A nanobody against a cyanobacterial DUF2358 protein

The target is a DUF2358 domain-containing protein from Cyanophyceae.

Target sequence: MDIDAVCDRIRQDYANFPADQSYELYAEDVYFRDPMNEFTGVDQYQEMIGFITRWFQQPRLVLHRLDKTSEQTFETHWTLSWITPLPWRPTVSVPGWTEYCLNDNGQVCSHIDSWHCSRWAVLGQVFGLGNQPHADQTPV

Starting nanobody, numbered sequentially along the chain: EVQLVESGGGLVQPGRSLTLSCAASGFTVSNYAMGWYRQAPGKQRELVAAILGRLDGYADSVKGRFTISRDNAKNSIYLQMNSLRPEDTALYYCAAKAIFGPEIYWGQGTQVTVSS

Co-folded model of the target and the binder:
Amino acid sequence: MDIDAVCDRIRQDYANFPADQSYELYAEDVYFRDPMNEFTGVDQYQEMIGFITRWFQQPRLVLHRLDKTSEQTFETHWTLSWITPLPWRPTVSVPGWTEYCLNDNGQVCSHIDSWHCSRWAVLGQVFGLGNQPHADQTPV
Amino acid sequence: EVQLVESGGGLVQPGRSLTLSCAASGFTVSNYAMGWYRQAPGKQRELVAAILGRLDGYADSVKGRFTISRDNAKNSIYLQMNSLRPEDTALYYCAAKAIFGPEIYWGQGTQVTVSS
């Protein structure tokens, strides 16, 4: 599949998140990394999405933009949020970006997440500290 | 039954180091967000270090001096405290936060006193 077609499918996947993800776009041995996880394999990626589907309260993934960065690479910029089960129900909000790389067969072979906020900002939100995310200016 | 048992507190001189330990039972530490809080006399309890998965982080007041770590084989977390200062004097608590439930579990606390 060419990169433009992959990008269109990925935009749709963000709109449907966590439902109806296009796992067939991924190489069987895709490399995944984010600040919390690192693994290889589309099956493990499916399990992670399934975990979010089952356990996160009101997960929301907002795509801000998608930019092609080369003939085989593109990146997305997004915010992921969900509600924590503390008595006052604070929202955890993580702004970030993902770097995608396609292999010679047009499959996603690398999926690397990075965050626009500090590790402490995320951990603090998990513990219920500082009810607002530190993204008071929108990355563009 | 969930328990968190802190140890390793004591009286130390400024500039010295101390390692706190927290042994967990009734749950697996790698499945929880784990943290160290402290409470000095007359002050509110504050989170100073936390670990979740391979993610760790620190409050500004301790960054560069304290290191949180996890030993899954011993089901324990640690706080390595270097270059201790009198303002680090506090009761230190281990905490475990369930990510997908309302539960937060606390240890009894271990006293750290930094004084000449």

All structures and binding effects described here are predicted by computation, and none has been measured in a laboratory.

The first variant changes alanine 59 to isoleucine in the binder's CDR2, and predicted binding is about the same. Both side chains rest against Trp120 on a target helix. The added hydrocarbon finds no new partner, which may be why it brings no benefit. The starting design remains the current lead.

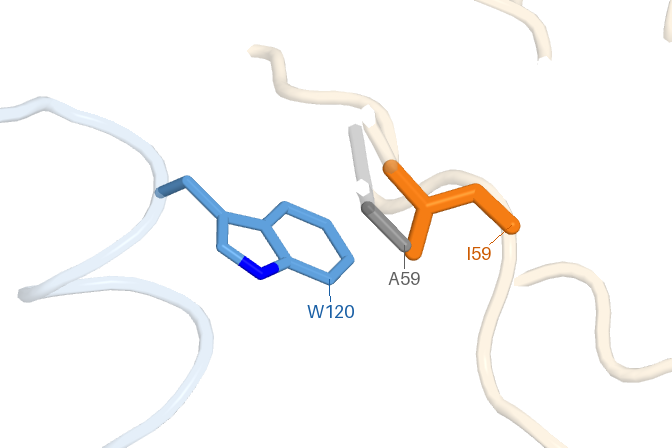
Binder alanine 59 to isoleucine, with the old side chain in gray, the new one in orange and target Trp120 in blue. In every panel, a dashed line is a polar contact in that particular model; a bond that most other predictions lack is treated as absent in the text.

In CDR3, isoleucine 99 to leucine together with glycine 101 to isoleucine is computed to be neutral. Both positions only graze target Pro85 before and after, and Leu99 also brushes target Val126. Binder Pro102 gains contact with target Leu86, while binder Arg54 stops leaning on target Asn37. Neither new side chain makes substantial contact, and neither is kept.

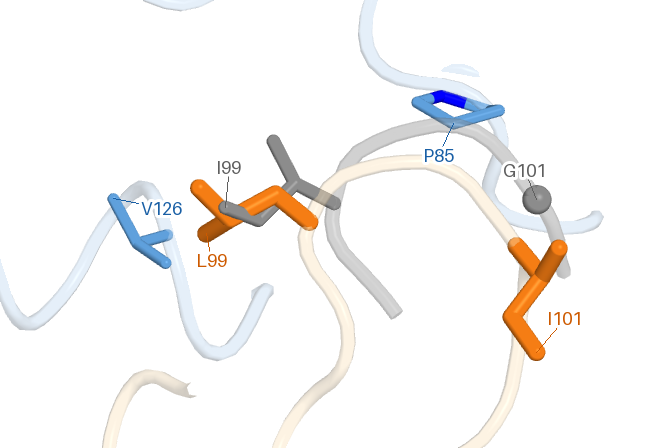
Binder isoleucine 99 to leucine and glycine 101 to isoleucine, with target Pro85 and Val126.

Alanine 33 to valine in CDR1, paired with leucine 52 to serine in CDR2, gives a much poorer predicted binder. In the current lead, Ala33 lies against target Phe127 and Leu52 against target Met36, whereas the variant cannot be placed reliably on the target. Valine may crowd the aromatic ring, and serine may deprive the methionine of a nonpolar partner, but the two effects cannot be separated.

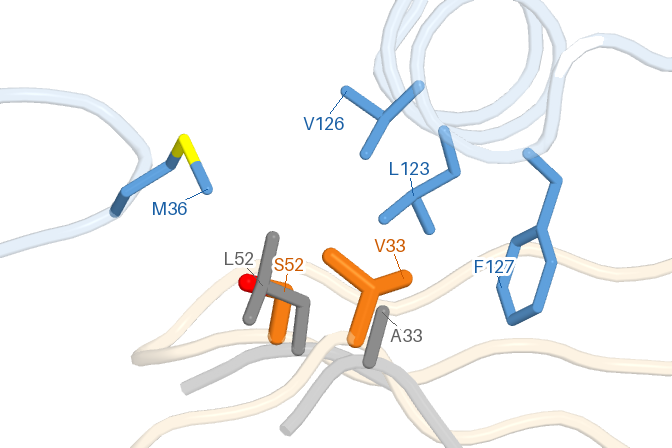
Binder alanine 33 to valine and leucine 52 to serine, with target Met36, Leu123, Val126 and Phe127.

Changing serine 30 to lysine in CDR1 leaves predicted binding essentially unchanged. Neither residue keeps a lasting contact with the target, so the new charge appears to have no partner. Elsewhere, binder Arg54 loses its hydrogen bond to the backbone of target Asn37, at no evident cost. The replacement is not carried forward.

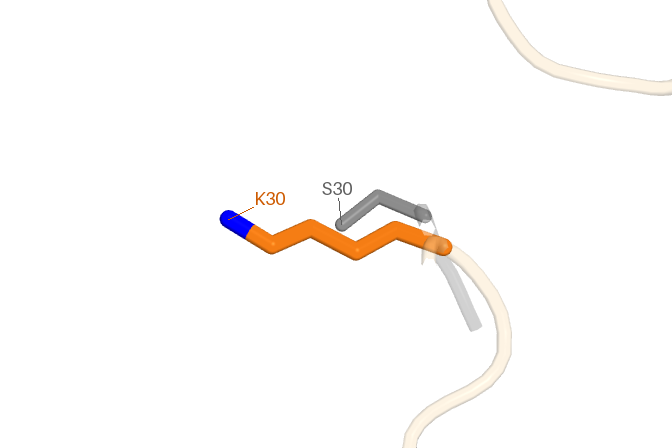
Binder serine 30 to lysine, with no target residue near enough to be drawn.

Isoleucine 104 to tyrosine, in CDR3, is computed to be favorable. The isoleucine has no consistent contact with the target, but the tyrosine lies against target Leu86 and Phe127 and forms a hydrogen bond to the Phe127 backbone. Tyrosine plausibly suits this spot because it combines a ring that covers nonpolar surface with a hydroxyl that can engage an exposed peptide group. Binder Tyr37 also gains contact with target Leu129, while the hydrogen bond from binder Arg54 to target Asn37 is lost. This variant becomes the current lead.

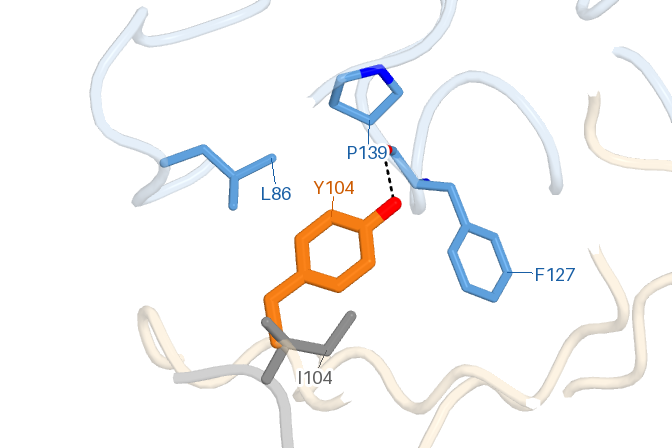
Binder isoleucine 104 to tyrosine, with target Leu86, Phe127 and Pro139.

With alanine 50 to valine and arginine 54 to serine, both in CDR2, the nanobody is predicted to bind far more weakly. Ala50 of the current lead nestles against target Leu123 and Phe127, and Arg54 forms a salt bridge with target Glu38. No dependable model of the new complex emerges. A branched side chain may not fit at position 50, and serine cannot preserve the charge pair, so either could be responsible.

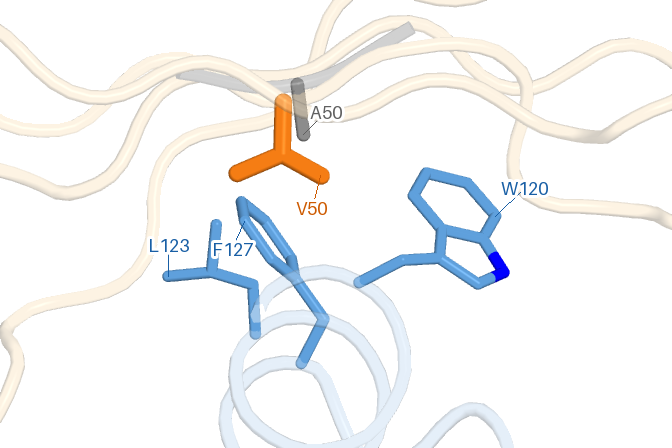
Binder alanine 50 to valine, with target Trp120, Leu123 and Phe127.

Combining alanine 50 to aspartate with phenylalanine 100 to tryptophan, in CDR3, is computed to be strongly unfavorable. The binding arrangement becomes uncertain, leaving only the old contacts as a guide. Aspartate would bring a charge against target Leu123 and Phe127, and tryptophan would have to fit where binder Phe100 meets target Phe51, Trp55 and Phe56. The pair does not reveal whether tryptophan alone would be tolerated.

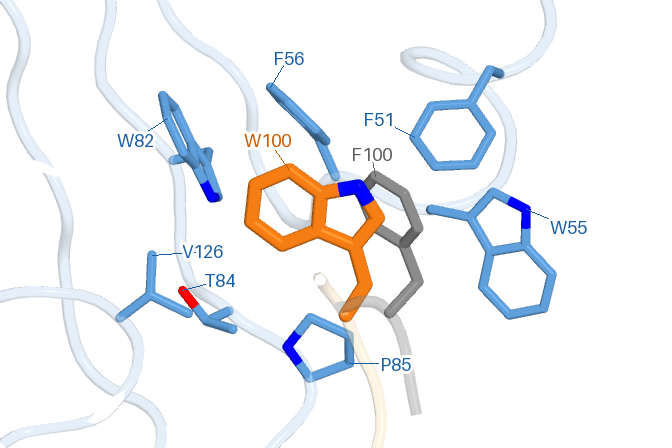
Binder phenylalanine 100 to tryptophan, with target residues including Phe51, Trp55, Phe56 and Trp82.

Alanine 50 to methionine, on its own, makes a far poorer predicted binder. It has no well-defined position on the target, even though methionine is nonpolar like target Leu123 and Phe127. The likely difficulty is size, since alanine seems to fill the little room available beneath these helical residues. That reading also fits the variants carrying valine and aspartate here.

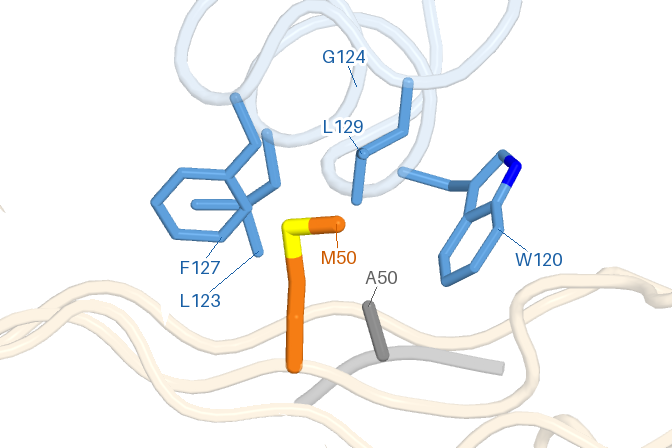
Binder alanine 50 to methionine, with target Trp120, Leu123, Gly124, Phe127 and Leu129.

Leucine 55 to aspartate, in CDR2, is predicted to weaken binding greatly. The leucine lies among target Met36, Trp115, Arg119 and Leu123, and without it no convincing complex is found. Although Arg119 offers an opposite charge, the surroundings are largely nonpolar. A short carboxylate probably gives up hydrophobic contact while paying heavily to shed its water.

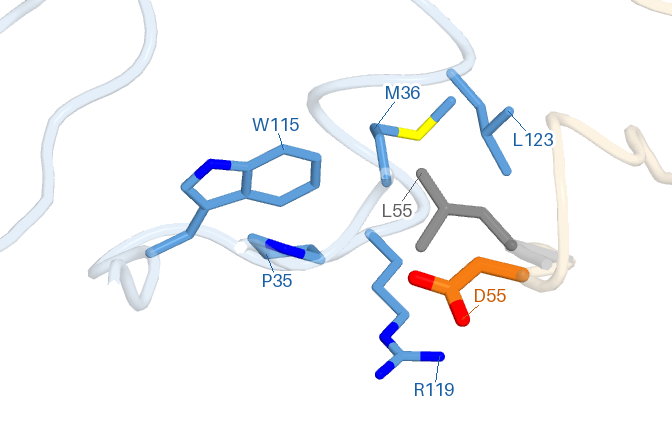
Binder leucine 55 to aspartate, superimposed on the current lead's pose, with target Pro35, Met36, Trp115, Arg119 and Leu123.

The single replacement of alanine 33 to aspartate is computed to be highly unfavorable. The alanine's methyl group touches target Phe127, and the variant yields no trustworthy binding geometry. Both charge and extra bulk could be unwelcome beside that ring. Together with the earlier valine-containing variant, this suggests a preference for a small nonpolar residue.

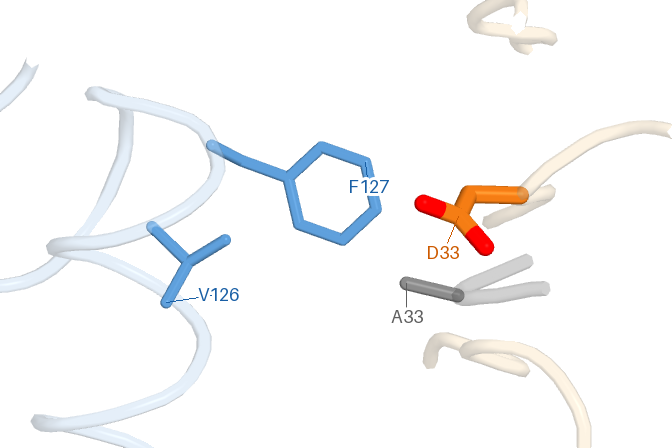
Binder alanine 33 to aspartate, with target Val126 and Phe127.

A variant that changes tyrosine 104 to proline is predicted to bind much more weakly. Proline cannot reproduce the tyrosine's reach toward target Leu86 and Phe127, or donate its hydrogen bond. Yet the starting design forms a modelled complex without those contacts, and this variant has no reliable one. Proline may therefore also distort the CDR3 backbone.

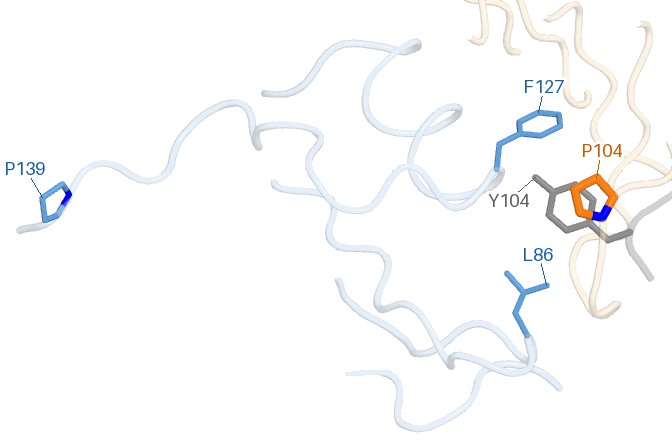
Binder tyrosine 104 to proline, with target Leu86, Phe127 and Pro139.

Lysine 97 to tryptophan in CDR3, accompanied by tyrosine 104 to isoleucine, produces a much poorer predicted binder. Both outgoing residues lie against target Leu86 and Phe127, and the variant's placement is unresolved. Restoring isoleucine gives up the earlier gain, but also leaves Trp97 as the only difference from the starting design. This points to the rigid indole as a poor fit where the slender, flexible lysine is accommodated.

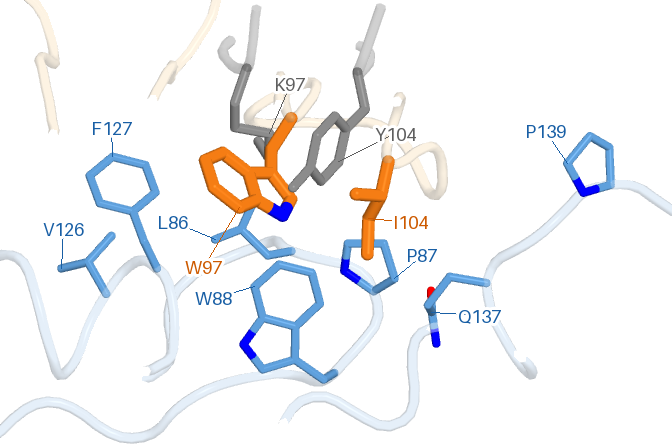
Binder lysine 97 to tryptophan and tyrosine 104 to isoleucine, with target residues including Leu86, Trp88, Val126 and Phe127.

In CDR2, glycine 57 to proline is computed to be very unfavorable. The glycine only skims target Trp120 and Leu123, so lost contact hardly explains why the variant cannot be positioned with confidence. Proline may forbid a backbone shape that glycine allows, or take up space needed for a close approach to the helix.

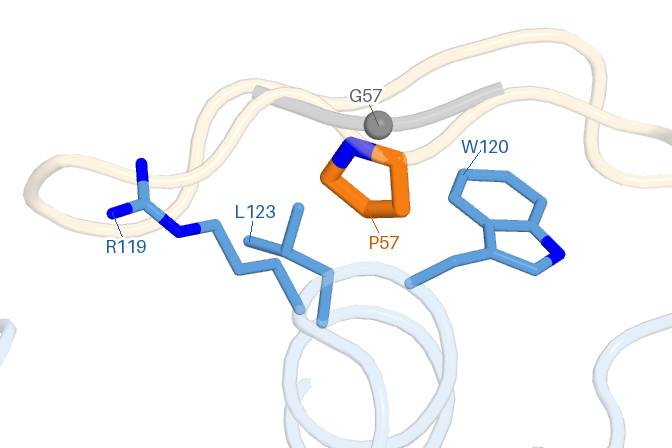
Binder glycine 57 to proline, overlaid on the current lead's pose, with target Arg119, Trp120 and Leu123.

With glycine 53 to tyrosine in CDR2 and isoleucine 99 to tryptophan in CDR3, the nanobody is predicted to bind more tightly. Gly53 has no persistent partner, whereas Tyr53 meets target Met36. Ile99 merely brushes target Pro85, whereas Trp99 settles against target Met36, Phe51, Trp82 and Val126. The large rings appear to cover hydrophobic surface beyond the reach of the smaller residues, although the gain cannot be assigned to either alone. Both join Tyr104 in the current lead.

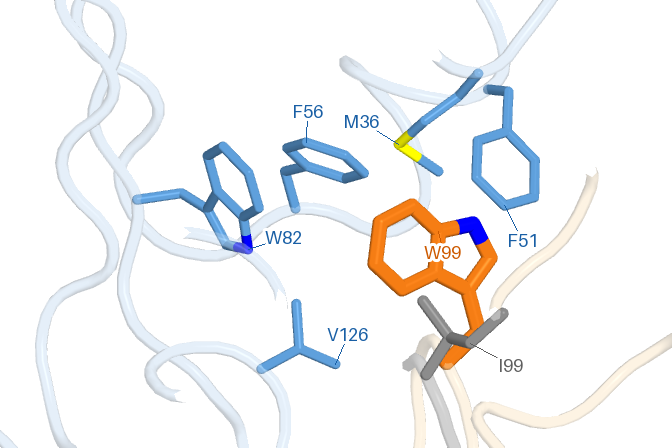
Binder isoleucine 99 to tryptophan, with target Met36, Phe51, Phe56, Trp82 and Val126.

Alanine 98 to leucine, in CDR3, gives a better predicted binder. Neither side chain is in steady contact with the target, so direct contacts do not explain the result. Binder Leu55, Lys97 and Pro102 gain contact with target Pro35, Val126 and Pro85, respectively, while binder Leu52 and Trp99 lose contact with Val126. The leucine may act indirectly by adjusting how the loop sits. It is added to the current lead.

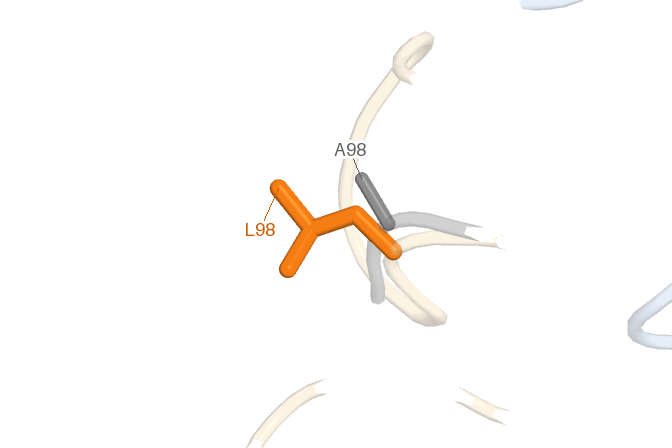
Binder alanine 98 to leucine, with no target residue close enough to appear.

Tyrosine 53 to phenylalanine plus glycine 101 to arginine is computed to be strongly unfavorable. In the current lead, Tyr53 rests on target Met36 and Gly101 lightly touches target Pro85, but the variant has no credible bound arrangement. One replacement removes only a hydroxyl, while the other adds a long, charged side chain. Isoleucine is tolerated at position 101 in an earlier variant, so bulk alone is a doubtful explanation, and neither replacement can be singled out.

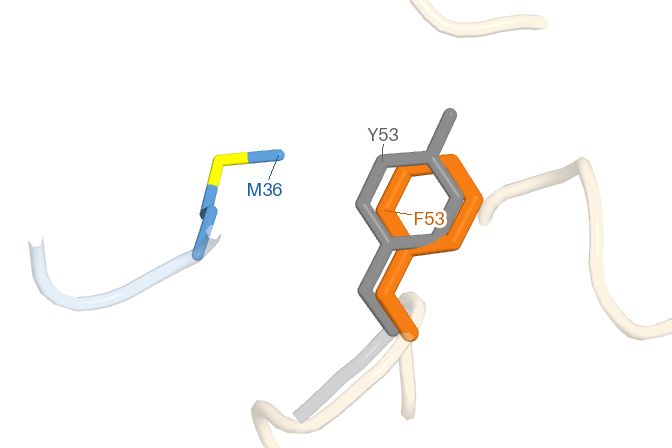
Binder tyrosine 53 to phenylalanine, superimposed on the current lead's pose, with target Met36.

Changing leucine 55 to tryptophan makes a far poorer predicted binder. The tryptophan retains the leucine's contacts with target Pro35, Met36, Trp115, Arg119 and Leu123, reaches Val122 and forms a hydrogen bond to the Pro35 backbone. Binder Tyr37 and Trp99 also gain contact with target Leu129 and Val126, respectively, while binder Pro102 leaves target Pro85. These contacts do not account for the large loss. The ring may strain the fit, and a longer list of neighbors evidently does not guarantee tighter predicted binding.

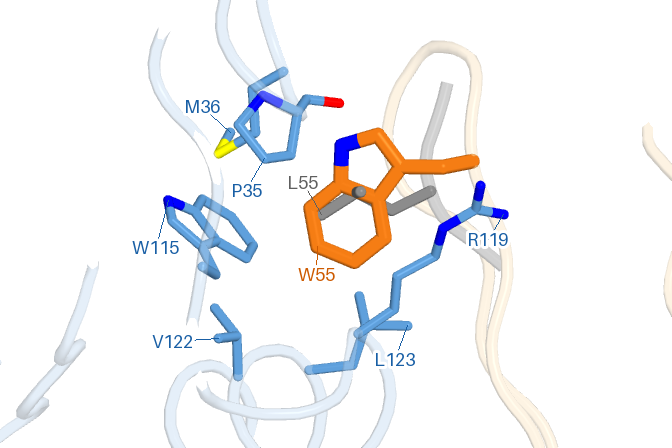
Binder leucine 55 to tryptophan, with target Pro35, Met36, Trp115, Arg119, Val122 and Leu123.

The variant carrying leucine 52 to tyrosine and arginine 54 to lysine is predicted to bind much more weakly. Tyr52 still meets target Met36, but Lys54 loses the salt bridge to target Glu38 despite keeping the charge, and only grazes target Pro35, Met36 and Arg119. Binder Trp99 shifts from target Phe51 and Phe56 toward Val122, Leu123 and Val126, and binder Phe100 parts from target Trp55. Both the broken charge pair and the disturbed aromatic cluster may contribute, and the replacements are not kept.

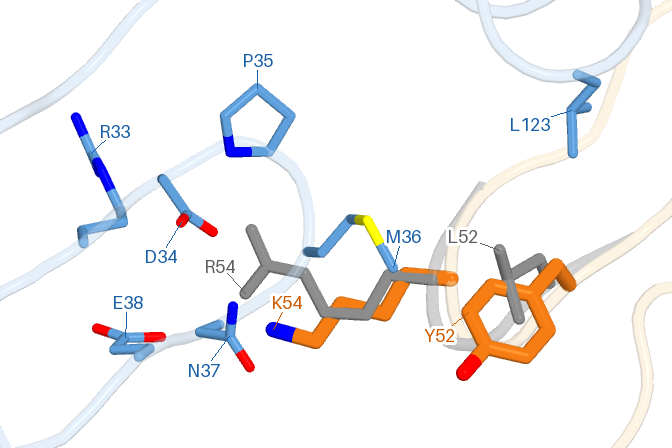
Binder leucine 52 to tyrosine and arginine 54 to lysine, with target Arg33 through Glu38 and Leu123.

The best design overall carries glycine 53 to tyrosine, alanine 98 to leucine, isoleucine 99 to tryptophan and isoleucine 104 to tyrosine. It is predicted to bind far more tightly than the starting nanobody, and its interface is modelled with confidence.

Final sequence: EVQLVESGGGLVQPGRSLTLSCAASGFTVSNYAMGWYRQAPGKQRELVAAILYRLDGYADSVKGRFTISRDNAKNSIYLQMNSLRPEDTALYYCAAKLWFGPEYYWGQGTQVTVSS

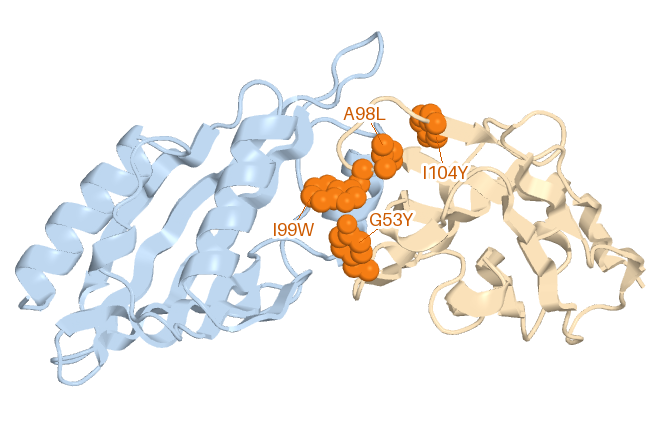
The whole final complex, with the target in pale blue, the binder in pale orange and the side chains that differ from the start as orange spheres.

The predictions favor a mostly hydrophobic binding surface whose side chains are matched in size to the space available. Against the target helix bearing Trp120, Leu123 and Phe127, they favor small binder residues, namely Ala33, Ala50 and Gly57, with framework Tyr37 and Leu47 helping to enclose Phe127. The same target ring is served by a flexible lysine at binder position 97 and a tyrosine at 104, which adds a hydrogen bond to the target backbone.

Around target Met36, the favored binder has leucines at 52 and 55 and tyrosine at 53, with Arg54 paired to target Glu38. Binder Trp99 and Phe100 supply rings for the target's aromatic patch of Phe51, Trp55, Phe56 and Trp82, although Trp99 and Tyr53 are supported only as a pair. Leucine at 98 helps without a direct contact, while the replacements tried at 30 and 59 make little difference. The predictions argue against aspartate at 33 or 55, extra bulk at 50, 55 or 97, and proline at 57 or 104. They favor adding large side chains where the binder falls short of the target, and preserving the fit where it is already close.